The target was a TfoX N-terminal domain-containing protein from the Terrabacteria group.

Target sequence: MTMVKANQHSKDFFLSLVPDDPRVATRPMFGNLAAFVNGNMFFCLLGDSVAVRLSESERETLLEEDGAAQFEPISGRPMREYVTIPDEWRDELPRMEEWIHRSLTWAAMMPEKKPKPRKRAKNV

Starting nanobody, numbered sequentially along the chain: QLQLVESGGGLVQAGGSMRLSCAASGSISGYPMGWHRQAPGKQRELVAAIYDGDTSYDDSVKGRFTISRDNTKNTVYLQMNSLKVEDTAVYYCARSDGVYFDTAYWGQGTQVTVSS

This is the structural model for those sequences.
Amino acid sequence: MTMVKANQHSKDFFLSLVPDDPRVATRPMFGNLAAFVNGNMFFCLLGDSVAVRLSESERETLLEEDGAAQFEPISGRPMREYVTIPDEWRDELPRMEEWIHRSLTWAAMMPEKKPKPRKRAKNV
Amino acid sequence: QLQLVESGGGLVQAGGSMRLSCAASGSISGYPMGWHRQAPGKQRELVAAIYDGDTSYDDSVKGRFTISRDNTKNTVYLQMNSLKVEDTAVYYCARSDGVYFDTAYWGQGTQVTVSS
Repeated sequence: MTMVKANQHSKDFFLSLVPDDPRVATRPMFGNLAAFVNGNMFFCLLGDSVAVRLSESERETLLEEDGAAQFEPISGRPMREYVTIPDEWRDELPRMEEWIHRSLTWAAMMPEKKPKPRKRAKNV
Repeated sequence: QLQLVESGGGLVQAGGSMRLSCAASGSISGYPMGWHRQAPGKQRELVAAIYDGDTSYDDSVKGRFTISRDNTKNTVYLQMNSLKVEDTAVYYCARSDGVYFDTAYWGQGTQVTVSS
């Protein structure tokens, strides 16, 4: 089973929604795209769907919307901090942009990702 | 808890080749696996990832690096060819809980130094 892959139209759409912020970078992954702020992912593309990383309370709020769903790109392995934005909102871009902005704000408050061995060597 | 141990790093001359290995203490089957690197003074960046039969590479290493896995040995490899001084970094193995390595288990890293 191969990962679902975004076509170029979906990639162009995703890139048009990435906030214009010097702290934000995008990276490809398995035929899809993701956006990071200070090394913390907040906004991603999987096939034709997009998802955002949010605080617990904001995830609960977004999940009340029709078409929003727990983001689960690999069956049985939900990405618990992420919620899929309703596909219908492609016709309501300001709604999508609002939630992407909320996600950026939340993720920008996280510690900058630096190389640190999260570790636990067996030898200790 | 899962442990990842990288090996195979060291000093290599530019243009040379090197193979990194990552041994996992538990199953990696069904999980995205990847190699990230961090050069001095820079942030850690994805180099290569593999999930099932799919691979993804940073543009700077396409055509030179190859990620592979052996699920029966719980091991991931990074074959690095045509090495450049810019490839000098600590290389970290990761097993991701999701597609994008936003939450992952990380190894301690192995140093790769490419001399001109």

All structures and binding outcomes described here were computational predictions, not measurements.

## Candidate 1: A49I

A49, in the binder's CDR2, rested against target F30 and was replaced with isoleucine. Predicted binding after A49I was much weaker. The complex could not be modelled with confidence, but the space beside F30 was probably too small for a branched side chain.

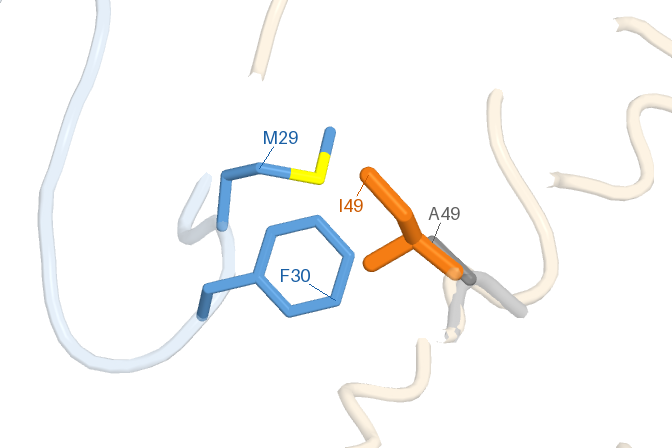
A49I laid onto the incumbent's pose near target M29 and F30, with the old side chain gray, the new one orange and target residues blue. The close-ups each come from a single predicted structure, whose polar contacts are dashed; the text follows the consensus of the predictions, so the two can differ.

## Candidate 2: S56V

S56V altered a CDR2 serine that touched target F30 and hydrogen-bonded to its backbone. The replacement rendered the binder far less potent in predicted binding. No reliable pose emerged. Valine lacks the hydroxyl and branches close to the main chain, either of which could have spoiled the fit.

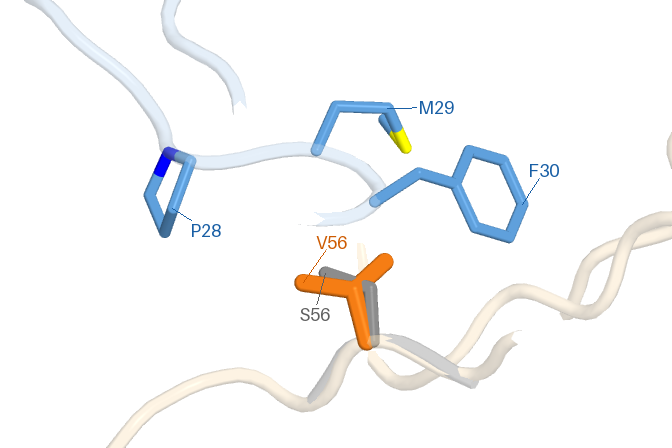
S56V superposed on the incumbent's pose, with target P28, M29 and F30.

## Candidate 3: A49G

A49G removed the methyl group with which the binder's A49 met target F30. Carrying it, the binder formed a predicted interaction that roughly matched that of the incumbent, which was retained. Glycine only grazed F30, but binder F101 gained contact with that ring. Binder D52 also gained a hydrogen bond to the backbone of target T2, while binder D54 lost its packing against T2. These shifts may have offset one another.

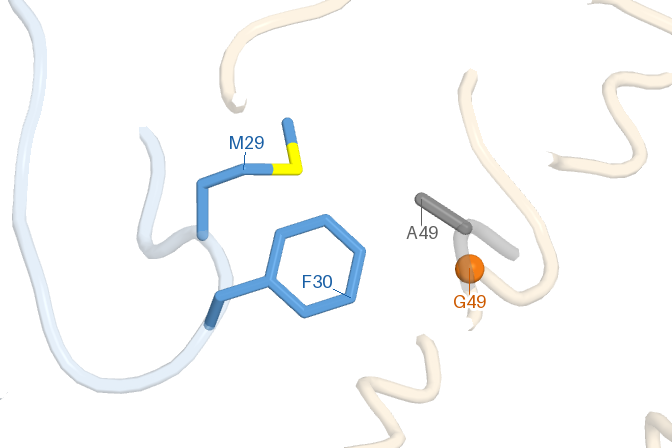
A49G beside target M29 and F30.

## Candidate 4: F101L

F101, in CDR3, lay against target M29 and was changed to leucine. With F101L, the binder was expected to bind less avidly. Its placement was uncertain, although a flat aromatic ring plausibly offered methionine a better surface than the smaller leucine could.

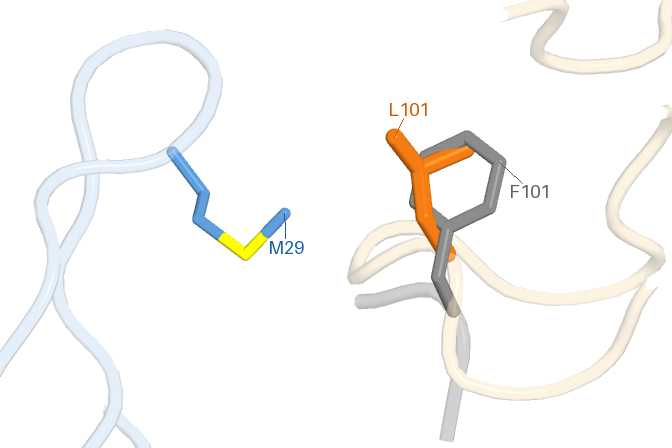
F101L beside target M29.

## Candidate 5: Y100L

Y100L replaced a CDR3 tyrosine that sat among target M29, A34, M41, C44 and F71 and hydrogen-bonded to the backbone of L45. Computed binding after the replacement was weaker, and no new contacts could be assigned. Leucine is hydrophobic, but presumably could not fill this pocket, and it has no hydroxyl to offer the backbone.

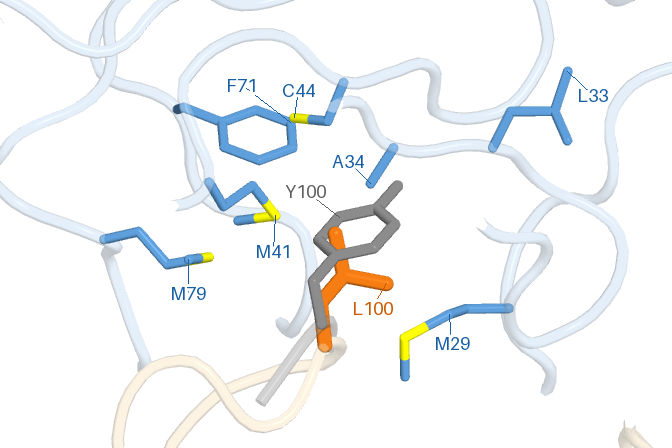
Y100L among target M29, A34, M41, C44 and F71.

## Candidate 6: D54S

D54, in CDR2, touched target T2, hydrogen-bonded to the backbone of M3 and formed a salt bridge with K5. Replacing it with serine made the nanobody a less potent binder in the prediction. The pose was unresolved, but loss of the negative charge facing K5 was a likely cause.

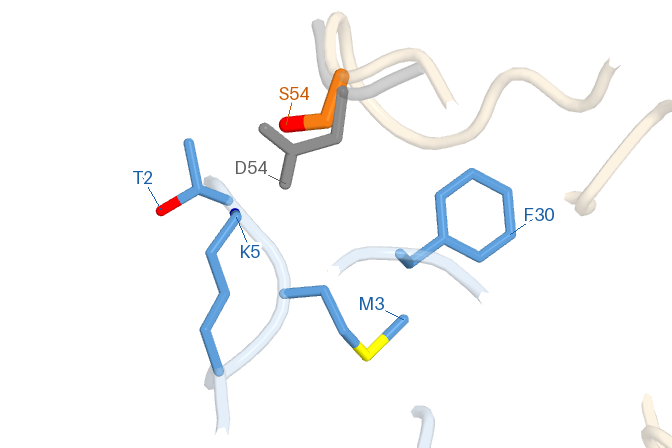
D54S laid onto the incumbent's pose, with target T2, M3, K5 and F30.

## Candidate 7: G98F

G98F put an aromatic ring on a CDR3 glycine that only brushed target I74 and M79. The modelled interaction was far weaker than that of the incumbent. No dependable arrangement was found. Despite its nonpolar neighbours, the position appeared ill suited to a large hydrophobic group.

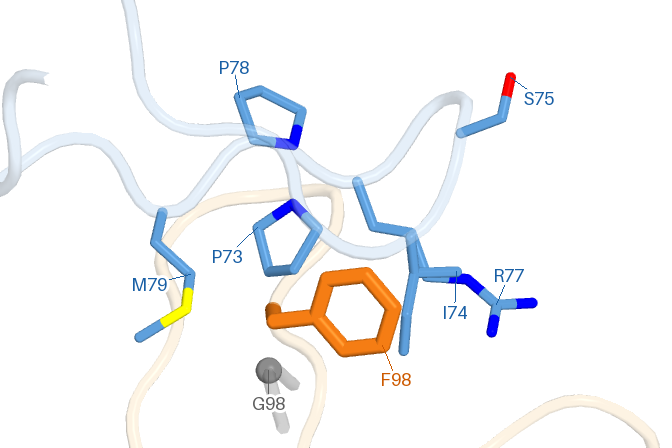
G98F superposed on the incumbent's pose, near target I74, R77 and M79.

## Candidate 8: D54A

D54A removed the carboxylate from the binder residue that engaged target T2, M3 and K5. With alanine there, the binder was predicted to bind far less avidly, and its position was left undefined. Alanine can supply neither the salt bridge nor a side-chain hydrogen bond, which may explain why it fared worse than the still polar serine.

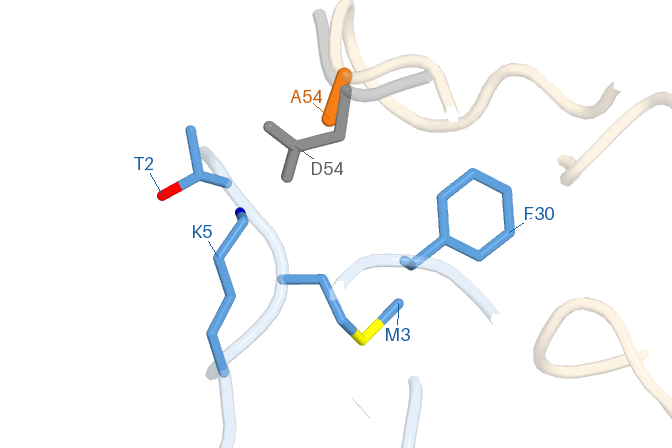
D54A laid onto the incumbent's pose, beside target T2, M3 and K5.

## Candidate 9: S56Y

The binder's S56, which contacted target F30 and bonded to its backbone, was replaced with tyrosine. Predicted binding after S56Y was weaker. The model gave no trustworthy contacts. Tyrosine keeps a hydroxyl, but probably held it too far out, on too large a ring, to stand in for serine.

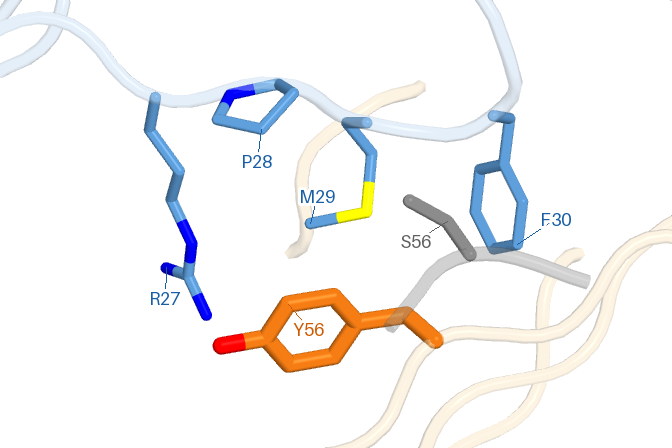
S56Y with target R27, P28, M29 and F30.

## Candidate 10: Y51R and S56Y

This candidate paired Y51R with S56Y in CDR2, where Y51 lay against target M3, F30 and I74, and S56 against F30. Together they rendered the binder much less potent in computed binding, with no settled pose. The loss exceeded that of S56Y alone, suggesting that a charged arginine suited this hydrophobic patch poorly, although Y51R was never tested by itself.

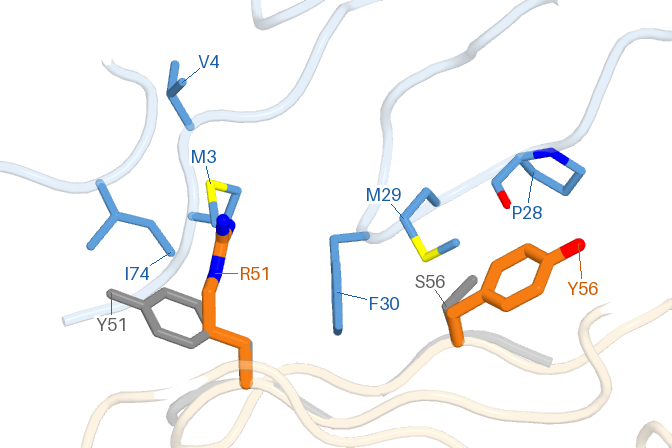
Y51R and S56Y superposed on the incumbent's pose, with target M3, M29, F30 and I74.

## Candidate 11: Y31S

Y31S shortened a CDR1 residue that leaned on target R77. Carrying it, the binder formed a weaker predicted interaction than the incumbent did. The geometry remained uncertain. Aromatic rings pair well with the flat, charged end of arginine, and serine probably gave up that benefit.

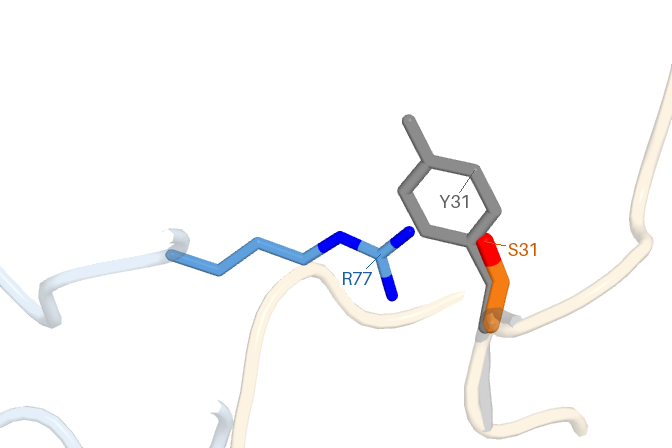
Y31S laid onto the incumbent's pose, next to target R77.

## Candidate 12: V99P

V99, in CDR3, contacted target M3, P73 and I74 and was changed to proline. With V99P, the binder was expected to bind more avidly, and this candidate became the incumbent. Proline kept those contacts and also reached target F30. Its ring may have fitted the hydrophobic patch more fully while stiffening the loop in a suitable shape.

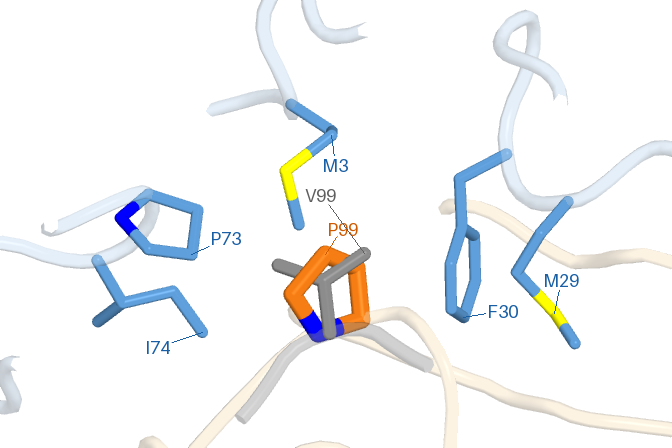
V99P among target M3, F30, P73 and I74.

## Candidate 13: G98D

On the V99P background, aspartate replaced the binder's G98, which made only glancing contact with target I74 and M79. Predicted binding after G98D was much stronger, and the replacement was carried forward. D98 packed against M79, as did binder D102. A short polar side chain may have seated the loop better on that methionine. Nearby target R77 could also have favored a negative charge, but no salt bridge was modelled, and the contacts did not fully explain the size of the gain.

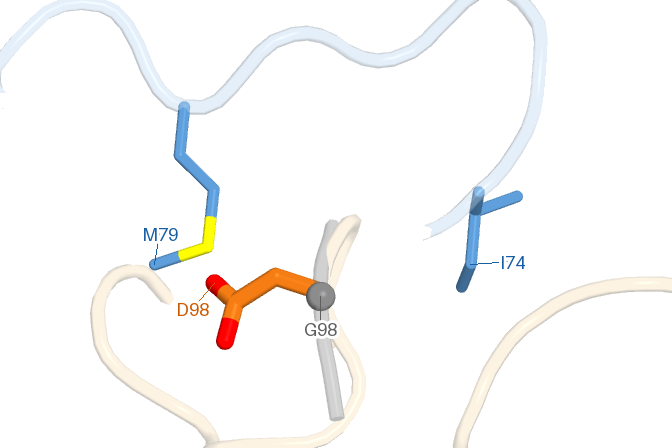
G98D beside target I74 and M79.

## Candidate 14: Y100E

Glutamate replaced the binder's Y100, which now touched target P73 and M79 as well as M29, A34, M41, C44 and F71, and still bonded to the L45 backbone. Y100E rendered the binder far less potent in predicted binding. No credible pose was obtained. Burying a charge in this nonpolar pocket would probably be costly, in addition to the loss of the ring.

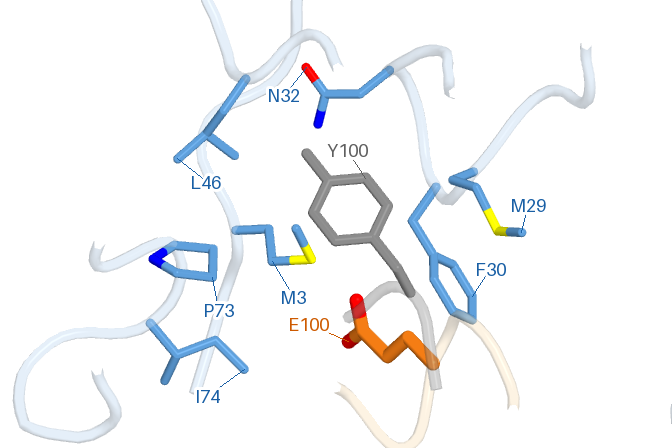
Y100E with target M3, M29, F30, P73 and I74.

## Candidate 15: G30T and D52G

G30T in CDR1 was combined with D52G in CDR2. The backbone of G30 had hydrogen-bonded to target R77, while D52 had touched target M1 and bonded to the backbones of M1 and T2. Carrying both, the binder formed a stronger computed interaction than the incumbent, which it replaced.

T30 kept the backbone bond, added another hydrogen bond to R77 and packed against M1. G52 scarcely reached M1, but binder Y51 now touched that residue and binder G53 made a backbone-to-backbone hydrogen bond with it. Threonine may have helped through its new contacts, and glycine by letting the target's N-terminus approach the loop. Their contributions could not be separated.

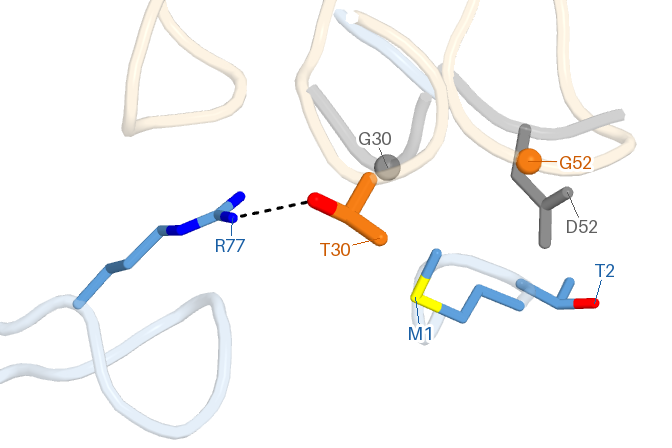
G30T and D52G with target M1, T2 and R77.

## Candidate 16: A49K and S56G

A49K and S56G changed two CDR2 residues that both rested on target F30. With this pair, the binder was predicted to bind far less avidly and could not be placed reliably. Lysine may have crowded F30, as suspected for isoleucine, and glycine may have forfeited serine's contact, but neither could be blamed alone.

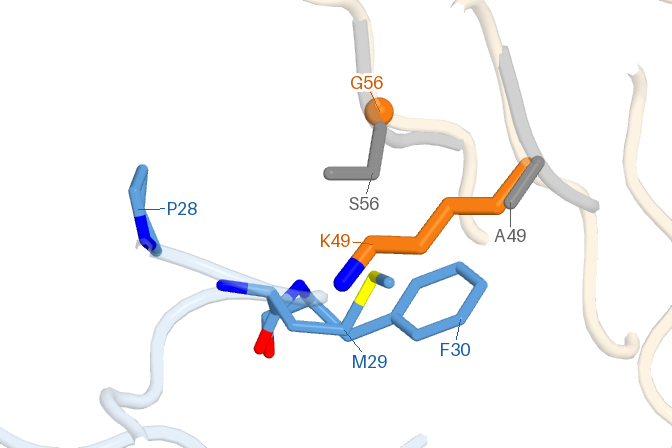
A49K and S56G superposed on the incumbent's pose, with target P28, M29 and F30.

## Candidate 17: P32Y

P32, in CDR1, touched target I74 and was replaced with tyrosine. Modelled binding after P32Y was weaker. Tyrosine reached target M3 and F30 as well as I74, and binder D97 gained a salt bridge with target R77. However, binder G53 lost its bond to M1, and binder D54 and P99 lost contact with target T2 and I74, respectively. The larger ring seemed to have won its contacts by displacing well-placed neighbours.

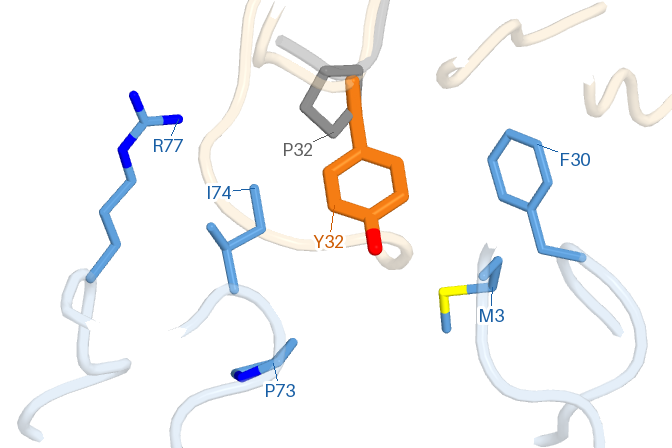
P32Y among target M3, F30, I74 and R77.

## Candidate 18: S56I

Isoleucine replaced the binder's S56, which in this incumbent touched target F30 without the earlier hydrogen bond. S56I left the binder much less potent in predicted binding, and no convincing complex resulted. As with valine, bulk close to the backbone was a likely cause, since here there was no modelled hydrogen bond to lose.

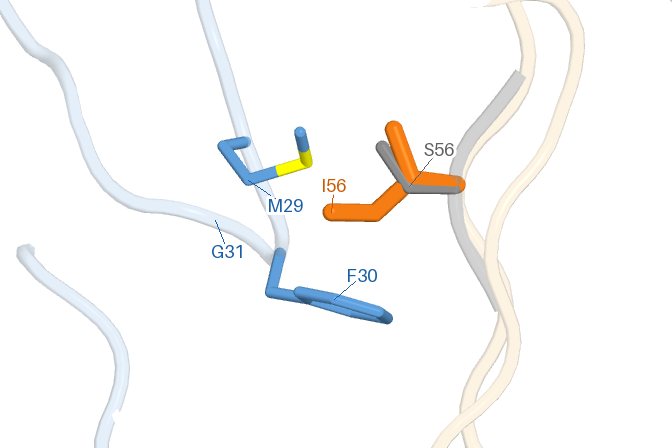
S56I laid onto the incumbent's pose, with target M29, F30 and G31.

## Candidate 19: D98M

D98M exchanged the CDR3 aspartate lying against target M79 for methionine. The predicted interaction was far weaker than that of the incumbent. M98 still touched M79, and binder W106 gained contact with target K116, but binder D97 lost its packing against target R77, and binder D102 against target M79 and Y82. As with phenylalanine, a large nonpolar side chain seemed unsuitable here, perhaps because it unsettled the surrounding loop.

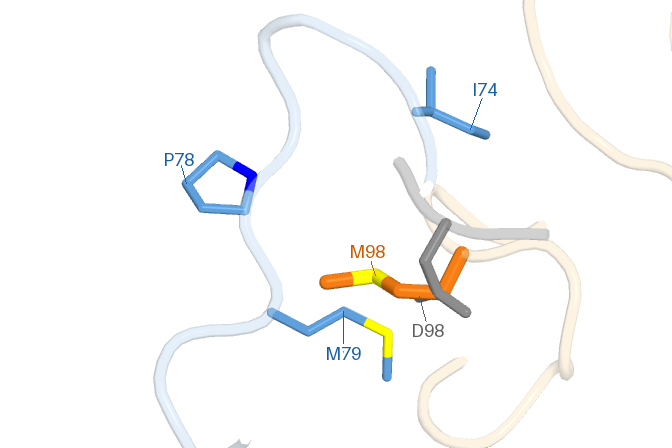
D98M beside target I74, P78 and M79.

## The final design and the target's preferences

The best design was candidate 15, which carried G30T, D52G, G98D and V99P and was predicted to bind far more strongly than the starting nanobody.

Final sequence: QLQLVESGGGLVQAGGSMRLSCAASGSISTYPMGWHRQAPGKQRELVAAIYGGDTSYDDSVKGRFTISRDNTKNTVYLQMNSLKVEDTAVYYCARSDDPYFDTAYWGQGTQVTVSS

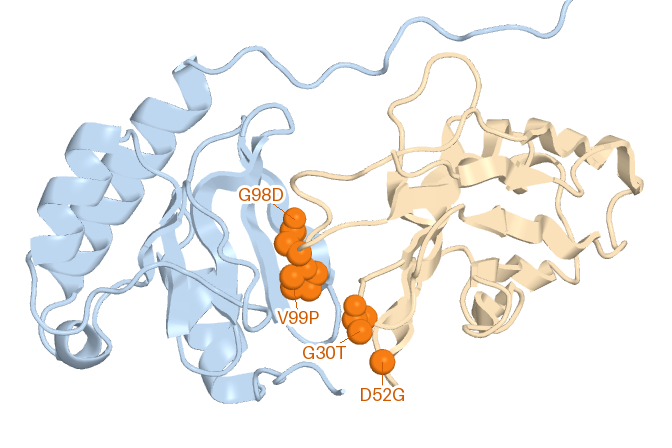
The whole final complex, with the target pale blue, the binder pale orange and side chains that differ from the start as orange spheres.

In CDR3, the predictions favored tyrosine at position 100, filling the target pocket lined by A34, M41, C44 and F71 and bonding to the L45 backbone. Around it they preferred aspartate at 98 against target M79, proline at 99 against target M3, F30, P73 and I74, and phenylalanine over leucine at 101.

In CDR2, they favored alanine or glycine at 49, tyrosine at 51 and serine at 56 around target F30, with aspartate at 54 to pair with target K5. In CDR1, they preferred tyrosine at 31 against target R77 and a compact proline at 32. Threonine at 30 and glycine at 52 were favored as a pair near target M1.

The predictions disfavored added bulk at binder positions 32, 49 and 56, large nonpolar groups at 98, loss of the charge at 54, and removal of the rings at 31, 100 and 101, especially in exchange for an acid at 100.